Mutating a nanobody against a prophage maintenance system killer protein

The target is a prophage maintenance system killer protein from Pseudomonadota.

Target sequence: MIDDELVALIHQTVLADEAGLKGRADMARLDGALSRIANWRQYENLEDIYEIAALYAQAIAKAHAFPDGNKRTALLTMLTYLDLQGISIAADQGLDDLIVSLAAGETDFKQLAETLRRLDKE

Starting nanobody, numbered sequentially along the chain: QVQLVESGGGLVQAGGSLRLSCAASGYTSSIAIMGWFRQAPGKEREGVAAMLLRSGKILYADSVKGRFTISRDKGKNTVYLQMDSLKPEDTATYYCAAYEWLGFDNSVWHWGQGTQVTVSS

A model of the two together, with the target as the first chain:
Amino acid sequence: MIDDELVALIHQTVLADEAGLKGRADMARLDGALSRIANWRQYENLEDIYEIAALYAQAIAKAHAFPDGNKRTALLTMLTYLDLQGISIAADQGLDDLIVSLAAGETDFKQLAETLRRLDKE
Amino acid sequence: QVQLVESGGGLVQAGGSLRLSCAASGYTSSIAIMGWFRQAPGKEREGVAAMLLRSGKILYADSVKGRFTISRDKGKNTVYLQMDSLKPEDTATYYCAAYEWLGFDNSVWHWGQGTQVTVSS
């Protein structure tokens, strides 16, 4: 699905500072997070597009693969997955707060998926 | 087979402009993203700009926002990178890249051979 090169590109788009000053992505942590997504999808037989998108957000927000911008990278990766599936959701729908709650363990990816489904046009 | 050919690199003074082109052949409908990466000597390759071809959504690295513009022609087989207000820090080999979405967990990046951009102070 979405690979580490694409996630790293997305991370480059969310940095406010020069990438060199904030350090580099921990590619091993990123690859580990993406592998956990693939395993979860397989073992849970996950086919729902909104749940898969939210799982990307959960995995990346918790992976600490980047020195900064992990939550915003998680948000944009989730929205990019939906875009690749033909679904457009605007980033300014208050999703930042949901990513924070998700990263803190206060909600899970299935709760986020329900919100995404509701925000998708109808 | 997807093949990508870059052109437009060269030597330019700081503050100047260059326009890079990437012609794609063997293009298929499974190509979902086209974009530009760069690599300076001794540094890791980094993303510069990308376009999601289905939606037209564009992503820019923060370091180039406002200075670089990605676009494509109506044939959708050529993408461009207009680089304005160039800085010595933009000196790198610039690679065109295409992200092929093969479904499920399968994806492949296709890479061009690269074109050199050198910005003198």

All structures and binding outcomes described here are computed predictions, not measurements.

The first step introduces R54L and W101L into the starting nanobody, which serves as the working design. The variant is predicted to be a far worse binder. Originally, Arg54 in CDR2 rests against target Gly86, and Trp101 in CDR3 against target Met1, Tyr81 and Leu84. The variant has no reliable pose, and the loss cannot be assigned to either mutation.

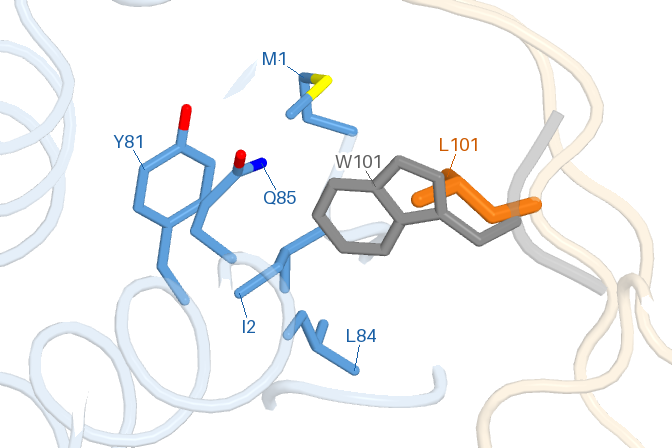
W101L, with the variant laid onto the earlier pose, near target Met1, Tyr81 and Leu84 (old side chain gray, new orange, target blue). Each close-up shows one of several predicted models, with close polar atoms joined by dashes; the text goes by what most predictions agree on, which may be fewer bonds.

With D105E and N106D in CDR3, the binder is expected to track the working design closely. Asp105 forms a backbone hydrogen bond with target Met1 and a salt bridge with target Arg41. The longer glutamate keeps the charge but neither interaction, while position 106 only grazes Met1 in both forms. The pair is not retained.

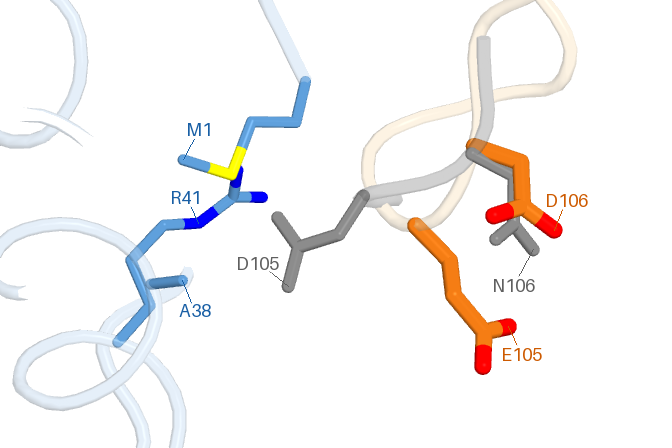
D105E and N106D near target Met1, Ala38 and Arg41.

The L52P form is predicted to grip the target far less tightly. Leu52 in CDR2 lies against target Asp83, and with proline no dependable pose emerges. Proline lacks an amide hydrogen and restricts the backbone, so it may distort the loop as well as remove the contact.

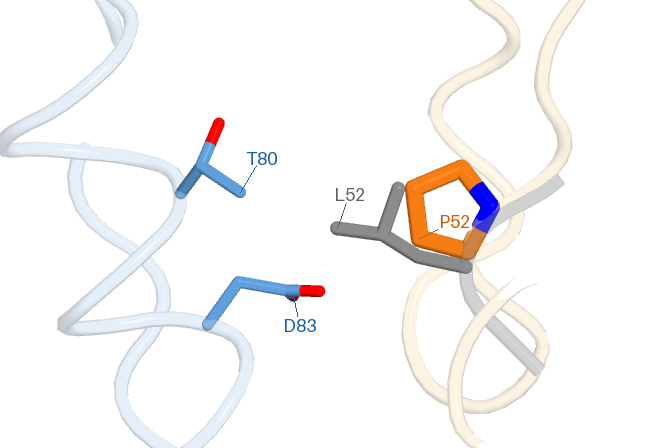
L52P near target Thr80 and Asp83.

For A32I in CDR1, predicted binding deteriorates sharply. Isoleucine packs against target Leu84, which alanine hardly reaches, and binder Tyr99 gains contacts with target Asp3. However, binder Trp101 loses Leu84 and binder Arg54 loses target Gly86. The added bulk seems to displace more useful contacts.

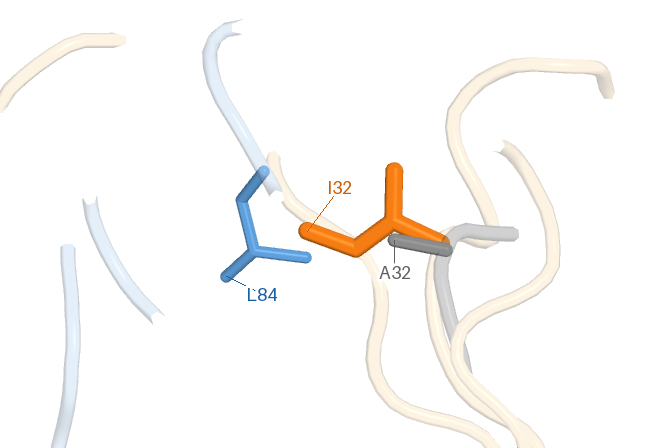
A32I beside target Leu84.

In the models, the I58L variant looks neither better nor worse than the working design. Neither isomer at this CDR2 position touches the target consistently, which fits the lack of effect, and Ile58 stays.

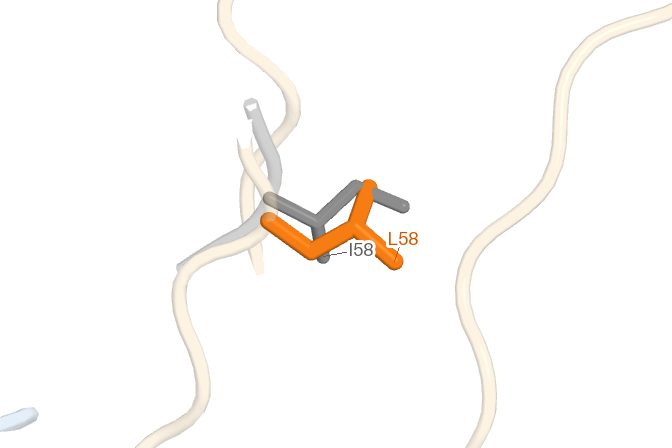
I58L, with no target residue close enough to be drawn.

A binder carrying D105M is expected to perform much like the working design. Methionine gives up the salt bridge to target Arg41 and the backbone bond to target Met1, suggesting that these contribute little in this background. Asp105 is kept.

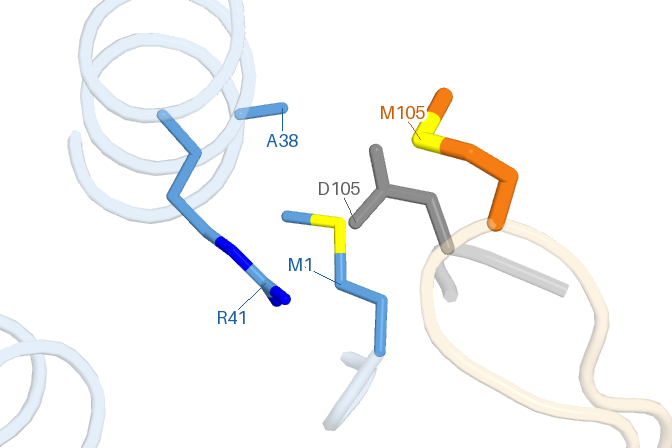
D105M near target Met1, Ala38 and Arg41.

The form combining I33V and S107D has a much weaker predicted grip. Ile33 in CDR1 contacts target Leu6, and Ser107 in CDR3 hydrogen-bonds to the backbone of target Met1. No convincing pose survives. Valine shortens a hydrophobic contact and aspartate might be repelled by target Asp3, but the effects cannot be separated.

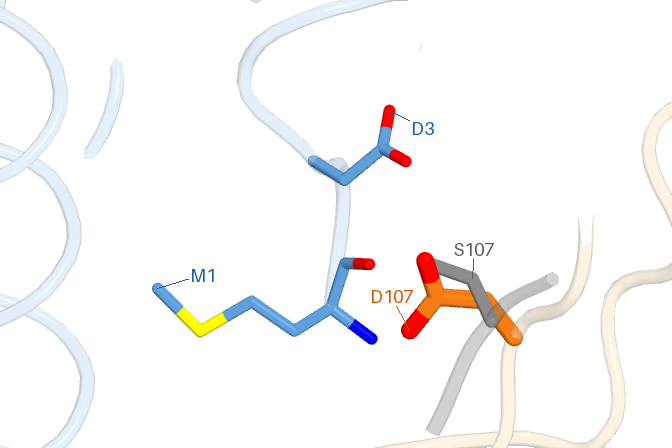
S107D near target Met1 and Asp3.

With R54G and G103D, computed binding falls steeply. The first removes the side chain lying on target Gly86, and the second adds a charge where CDR3 brushes target Met1. The complex cannot be modelled with confidence, and either change could be responsible.

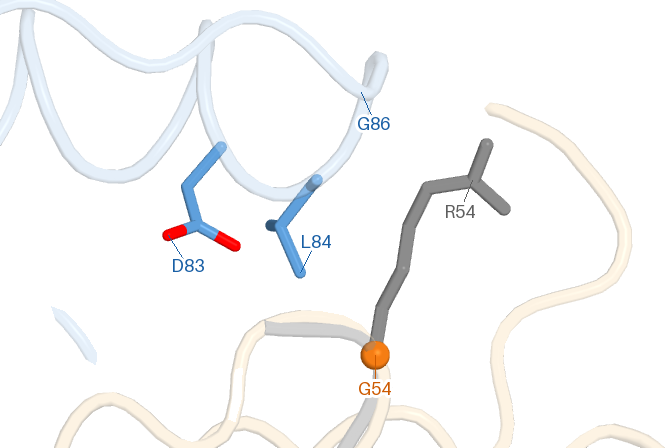
R54G, with the variant laid onto the earlier pose, near target Asp83, Leu84 and Gly86.

The variant with Y99N and F104I, both in CDR3, is predicted to be a better binder and becomes the working design. Asn99 makes no steady contact, abandoning the tyrosine's hold on target Met1 and Leu6. Position 104 trades a backbone hydrogen bond with Met1 for one with target Tyr81. Elsewhere, binder Ile33 moves from Leu6 to target Leu84, while binder Phe37 and Leu59 gain target Glu5 and Leu9, respectively. The nanobody appears to settle differently on the target.

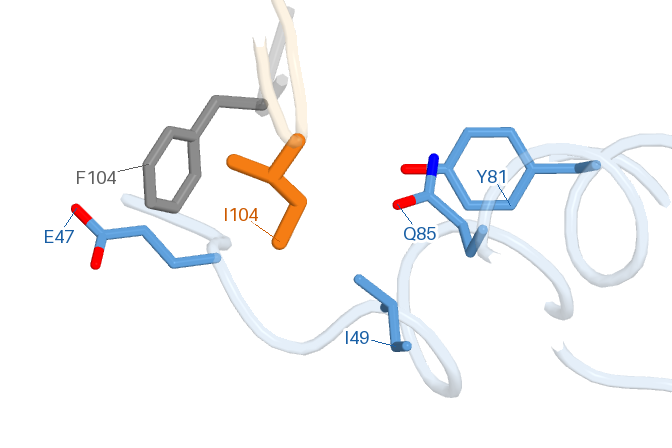
F104I, with the old binder laid onto the new pose, near target Glu47, Ile49, Tyr81 and Gln85.

With the reversion N99Y, the binder is expected to underperform the new working design. Tyrosine regains target Met1 and Leu6, but binder Phe37 loses target Glu5, and binder Leu59 loses target Leu9 and Ile10. Asn99 is therefore favored alongside Ile104, perhaps because a smaller residue lets other parts of the nanobody seat better.

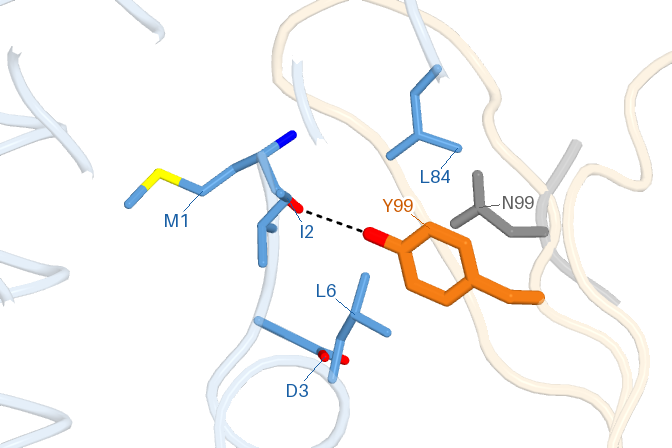
N99Y near target Met1, Asp3 and Leu6.

The R54T form holds the target far less tightly in the predictions. Arg54 only skims target Asp83 and Gly86 at this stage, whereas threonine hydrogen-bonds to the Asp83 backbone, so the contacts do not explain the drop. Arginine's reach and positive charge may matter near this acidic residue.

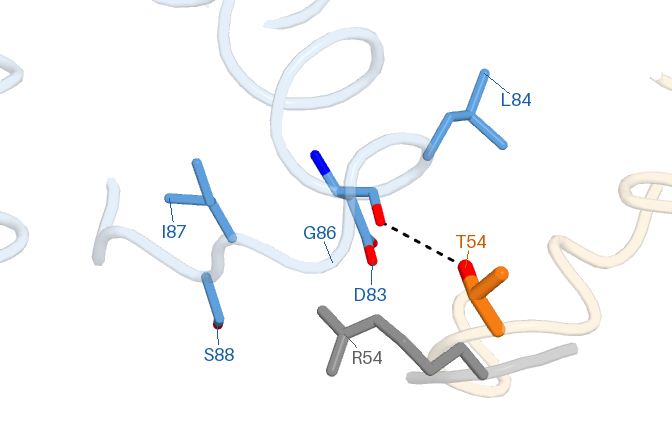
R54T near target Asp83, Gly86 and Ser88.

For N106Y, predicted binding improves, and the mutation joins the working design. Asn106 has no consistent partner, and tyrosine only lightly touches target Met1 and Arg41. Such faint contacts hardly account for the gain, although the ring may help position CDR3.

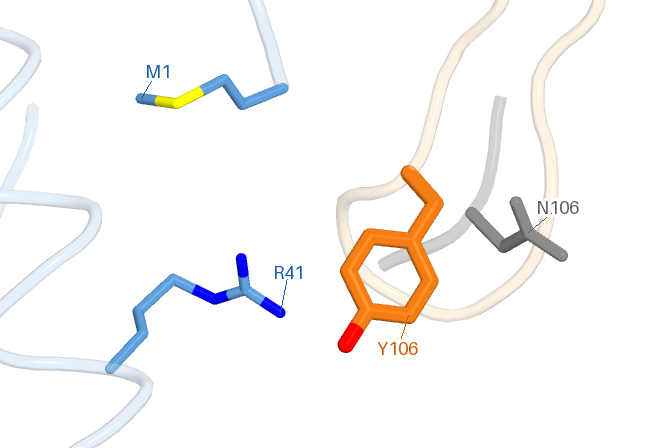
N106Y near target Met1 and Arg41.

The W109K variant looks like a better binder in the models and is also carried forward. Trp109 in CDR3 packs against and hydrogen-bonds to target Asp3, whereas lysine forms salt bridges with both Asp3 and target Glu5. A positive charge plausibly suits this acidic patch better than an aromatic ring. Binder Gly103 also gains a backbone hydrogen bond with target Gln85, while binder Ser107 loses its bond to target Met1.

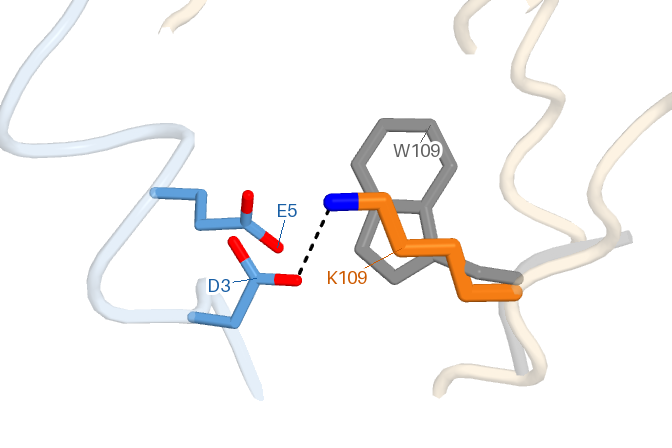
W109K beside target Asp3 and Glu5.

Given R54Y and G103V, the binder is expected to fall far short of the working design. Arg54 now forms a salt bridge with target Asp83, hydrogen-bonds to its backbone and to target Ser88, and rests on target Gly86. Gly103 bonds with target Gln85. Tyrosine cannot supply the charge and valine may strain the loop, but without a trustworthy pose both explanations remain tentative.

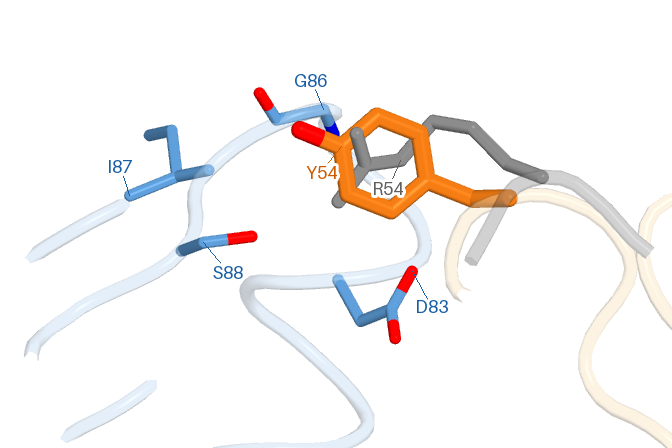
R54Y, with the variant laid onto the earlier pose, near target Asp83, Gly86 and Ser88.

The form with K57M and I104F has a weaker predicted grip. Met57 in CDR2 packs against target Leu76, which lysine scarcely touches. Ile104 nestles against target Glu47, Ile49 and Ile52 and makes backbone hydrogen bonds with target Tyr81 and Gln85, but phenylalanine keeps only Glu47. Binder Trp101 also loses target Ile2, Tyr81 and Leu84. The ring may fit poorly, although K57M could share the responsibility.

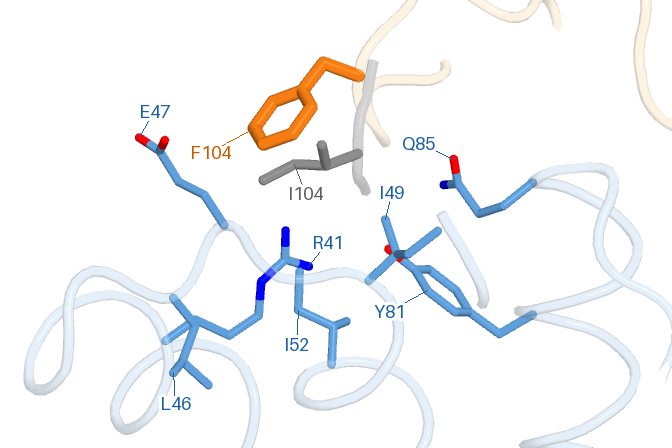
I104F near target Glu47, Ile49, Ile52 and Tyr81.

For S55T in CDR2, computed binding is essentially unchanged. Both residues hydrogen-bond to target Asp83, presumably through the hydroxyl they share. Threonine's extra packing there brings no evident benefit, and Ser55 remains.

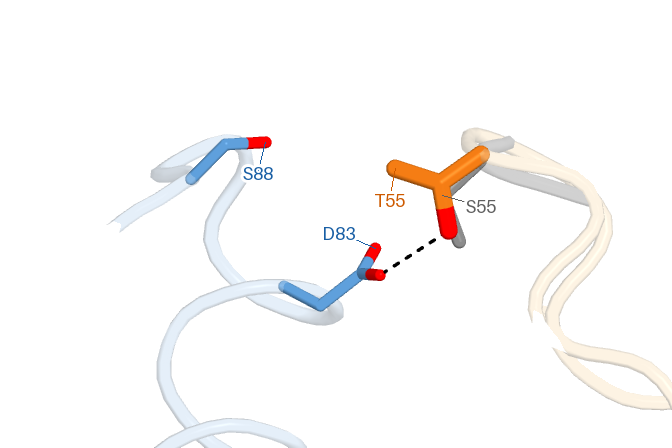
S55T near target Asp83 and Ser88.

The I104D variant is predicted to be a worse binder than the working design. Aspartate keeps none of isoleucine's steady contacts, and binder Trp101 again loses target Ile2, Tyr81 and Leu84. A carboxylate probably suits neither the hydrophobic Ile49 and Ile52 of the target nor its acidic Glu47.

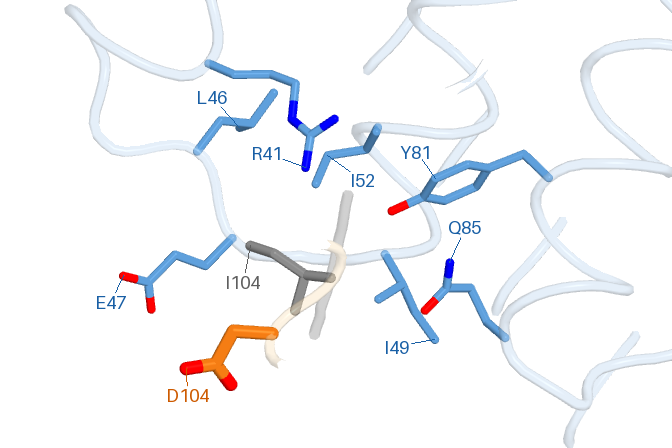
I104D near target Glu47, Ile49 and Ile52.

With D105E and Y106N, the binder is expected to underperform the working design. Asp105 now packs among target Met1, Arg41, Tyr56 and Tyr81, with a salt bridge to Arg41 and hydrogen bonds to Tyr56 and the Met1 backbone. Glutamate retains only packing against Arg41, Asn106 has no steady contact, and binder Trp101 and Gly103 also lose contacts. Because Y106N undoes an earlier gain, the cost of D105E alone is uncertain.

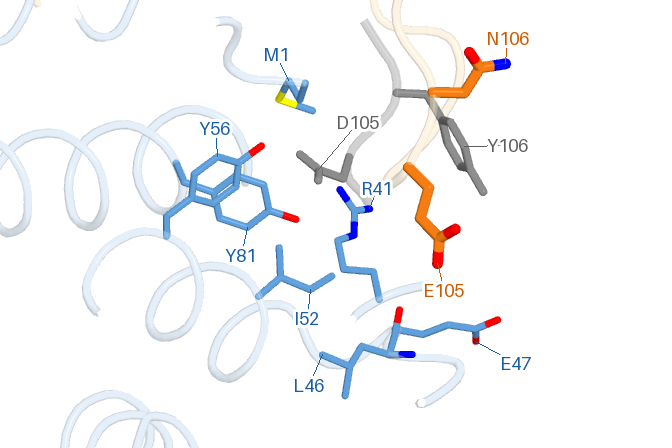
D105E and Y106N near target Met1, Arg41, Tyr56 and Tyr81.

The best design overall carries Y99N, F104I, N106Y and W109K. It has a confidently modelled interface and is predicted to bind far better than the starting nanobody.

Final sequence: QVQLVESGGGLVQAGGSLRLSCAASGYTSSIAIMGWFRQAPGKEREGVAAMLLRSGKILYADSVKGRFTISRDKGKNTVYLQMDSLKPEDTATYYCAANEWLGIDYSVKHWGQGTQVTVSS

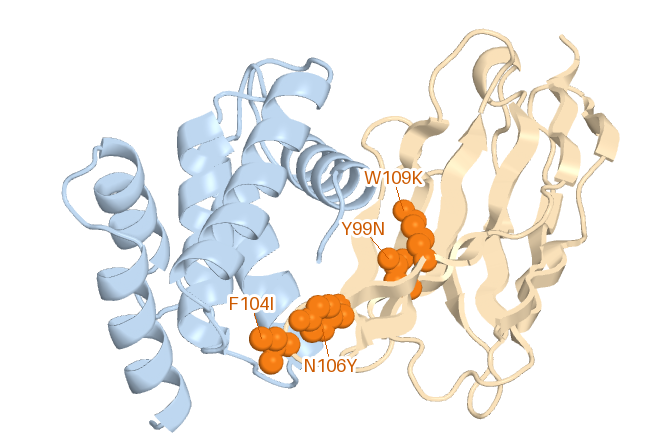
The final complex, with the target pale blue, the binder pale orange and the side chains that differ from the start as orange spheres.

Against this target, the predictions favor positive charge facing acidic sites: binder Lys109 at target Asp3 and Glu5, and binder Arg54 at target Asp83, supported by Leu52 and a hydroxyl at position 55. In CDR3, they favor a branched hydrophobic residue at 104 against target Ile49 and Ile52, tyrosine at 106 and asparagine over tyrosine at 99. Binder Trp101 covers target Met1, Ile2, Tyr81 and Leu84, and Gly103 bonds with target Gln85, though neither is tested alone. Binder Asp105 fits against target Arg41 and Tyr56 in the final model, despite being replaceable early on. Binder Leu59, Tyr60, Asp62 and Lys65, all untested, line the target helix from Leu9 to Asp17.

The predictions disfavor replacing binder Arg54, placing proline at 52, enlarging Ala32 to isoleucine and putting an acidic residue at 104. They also caution against mutations that gain one local contact while loosening the packing of the surrounding loops.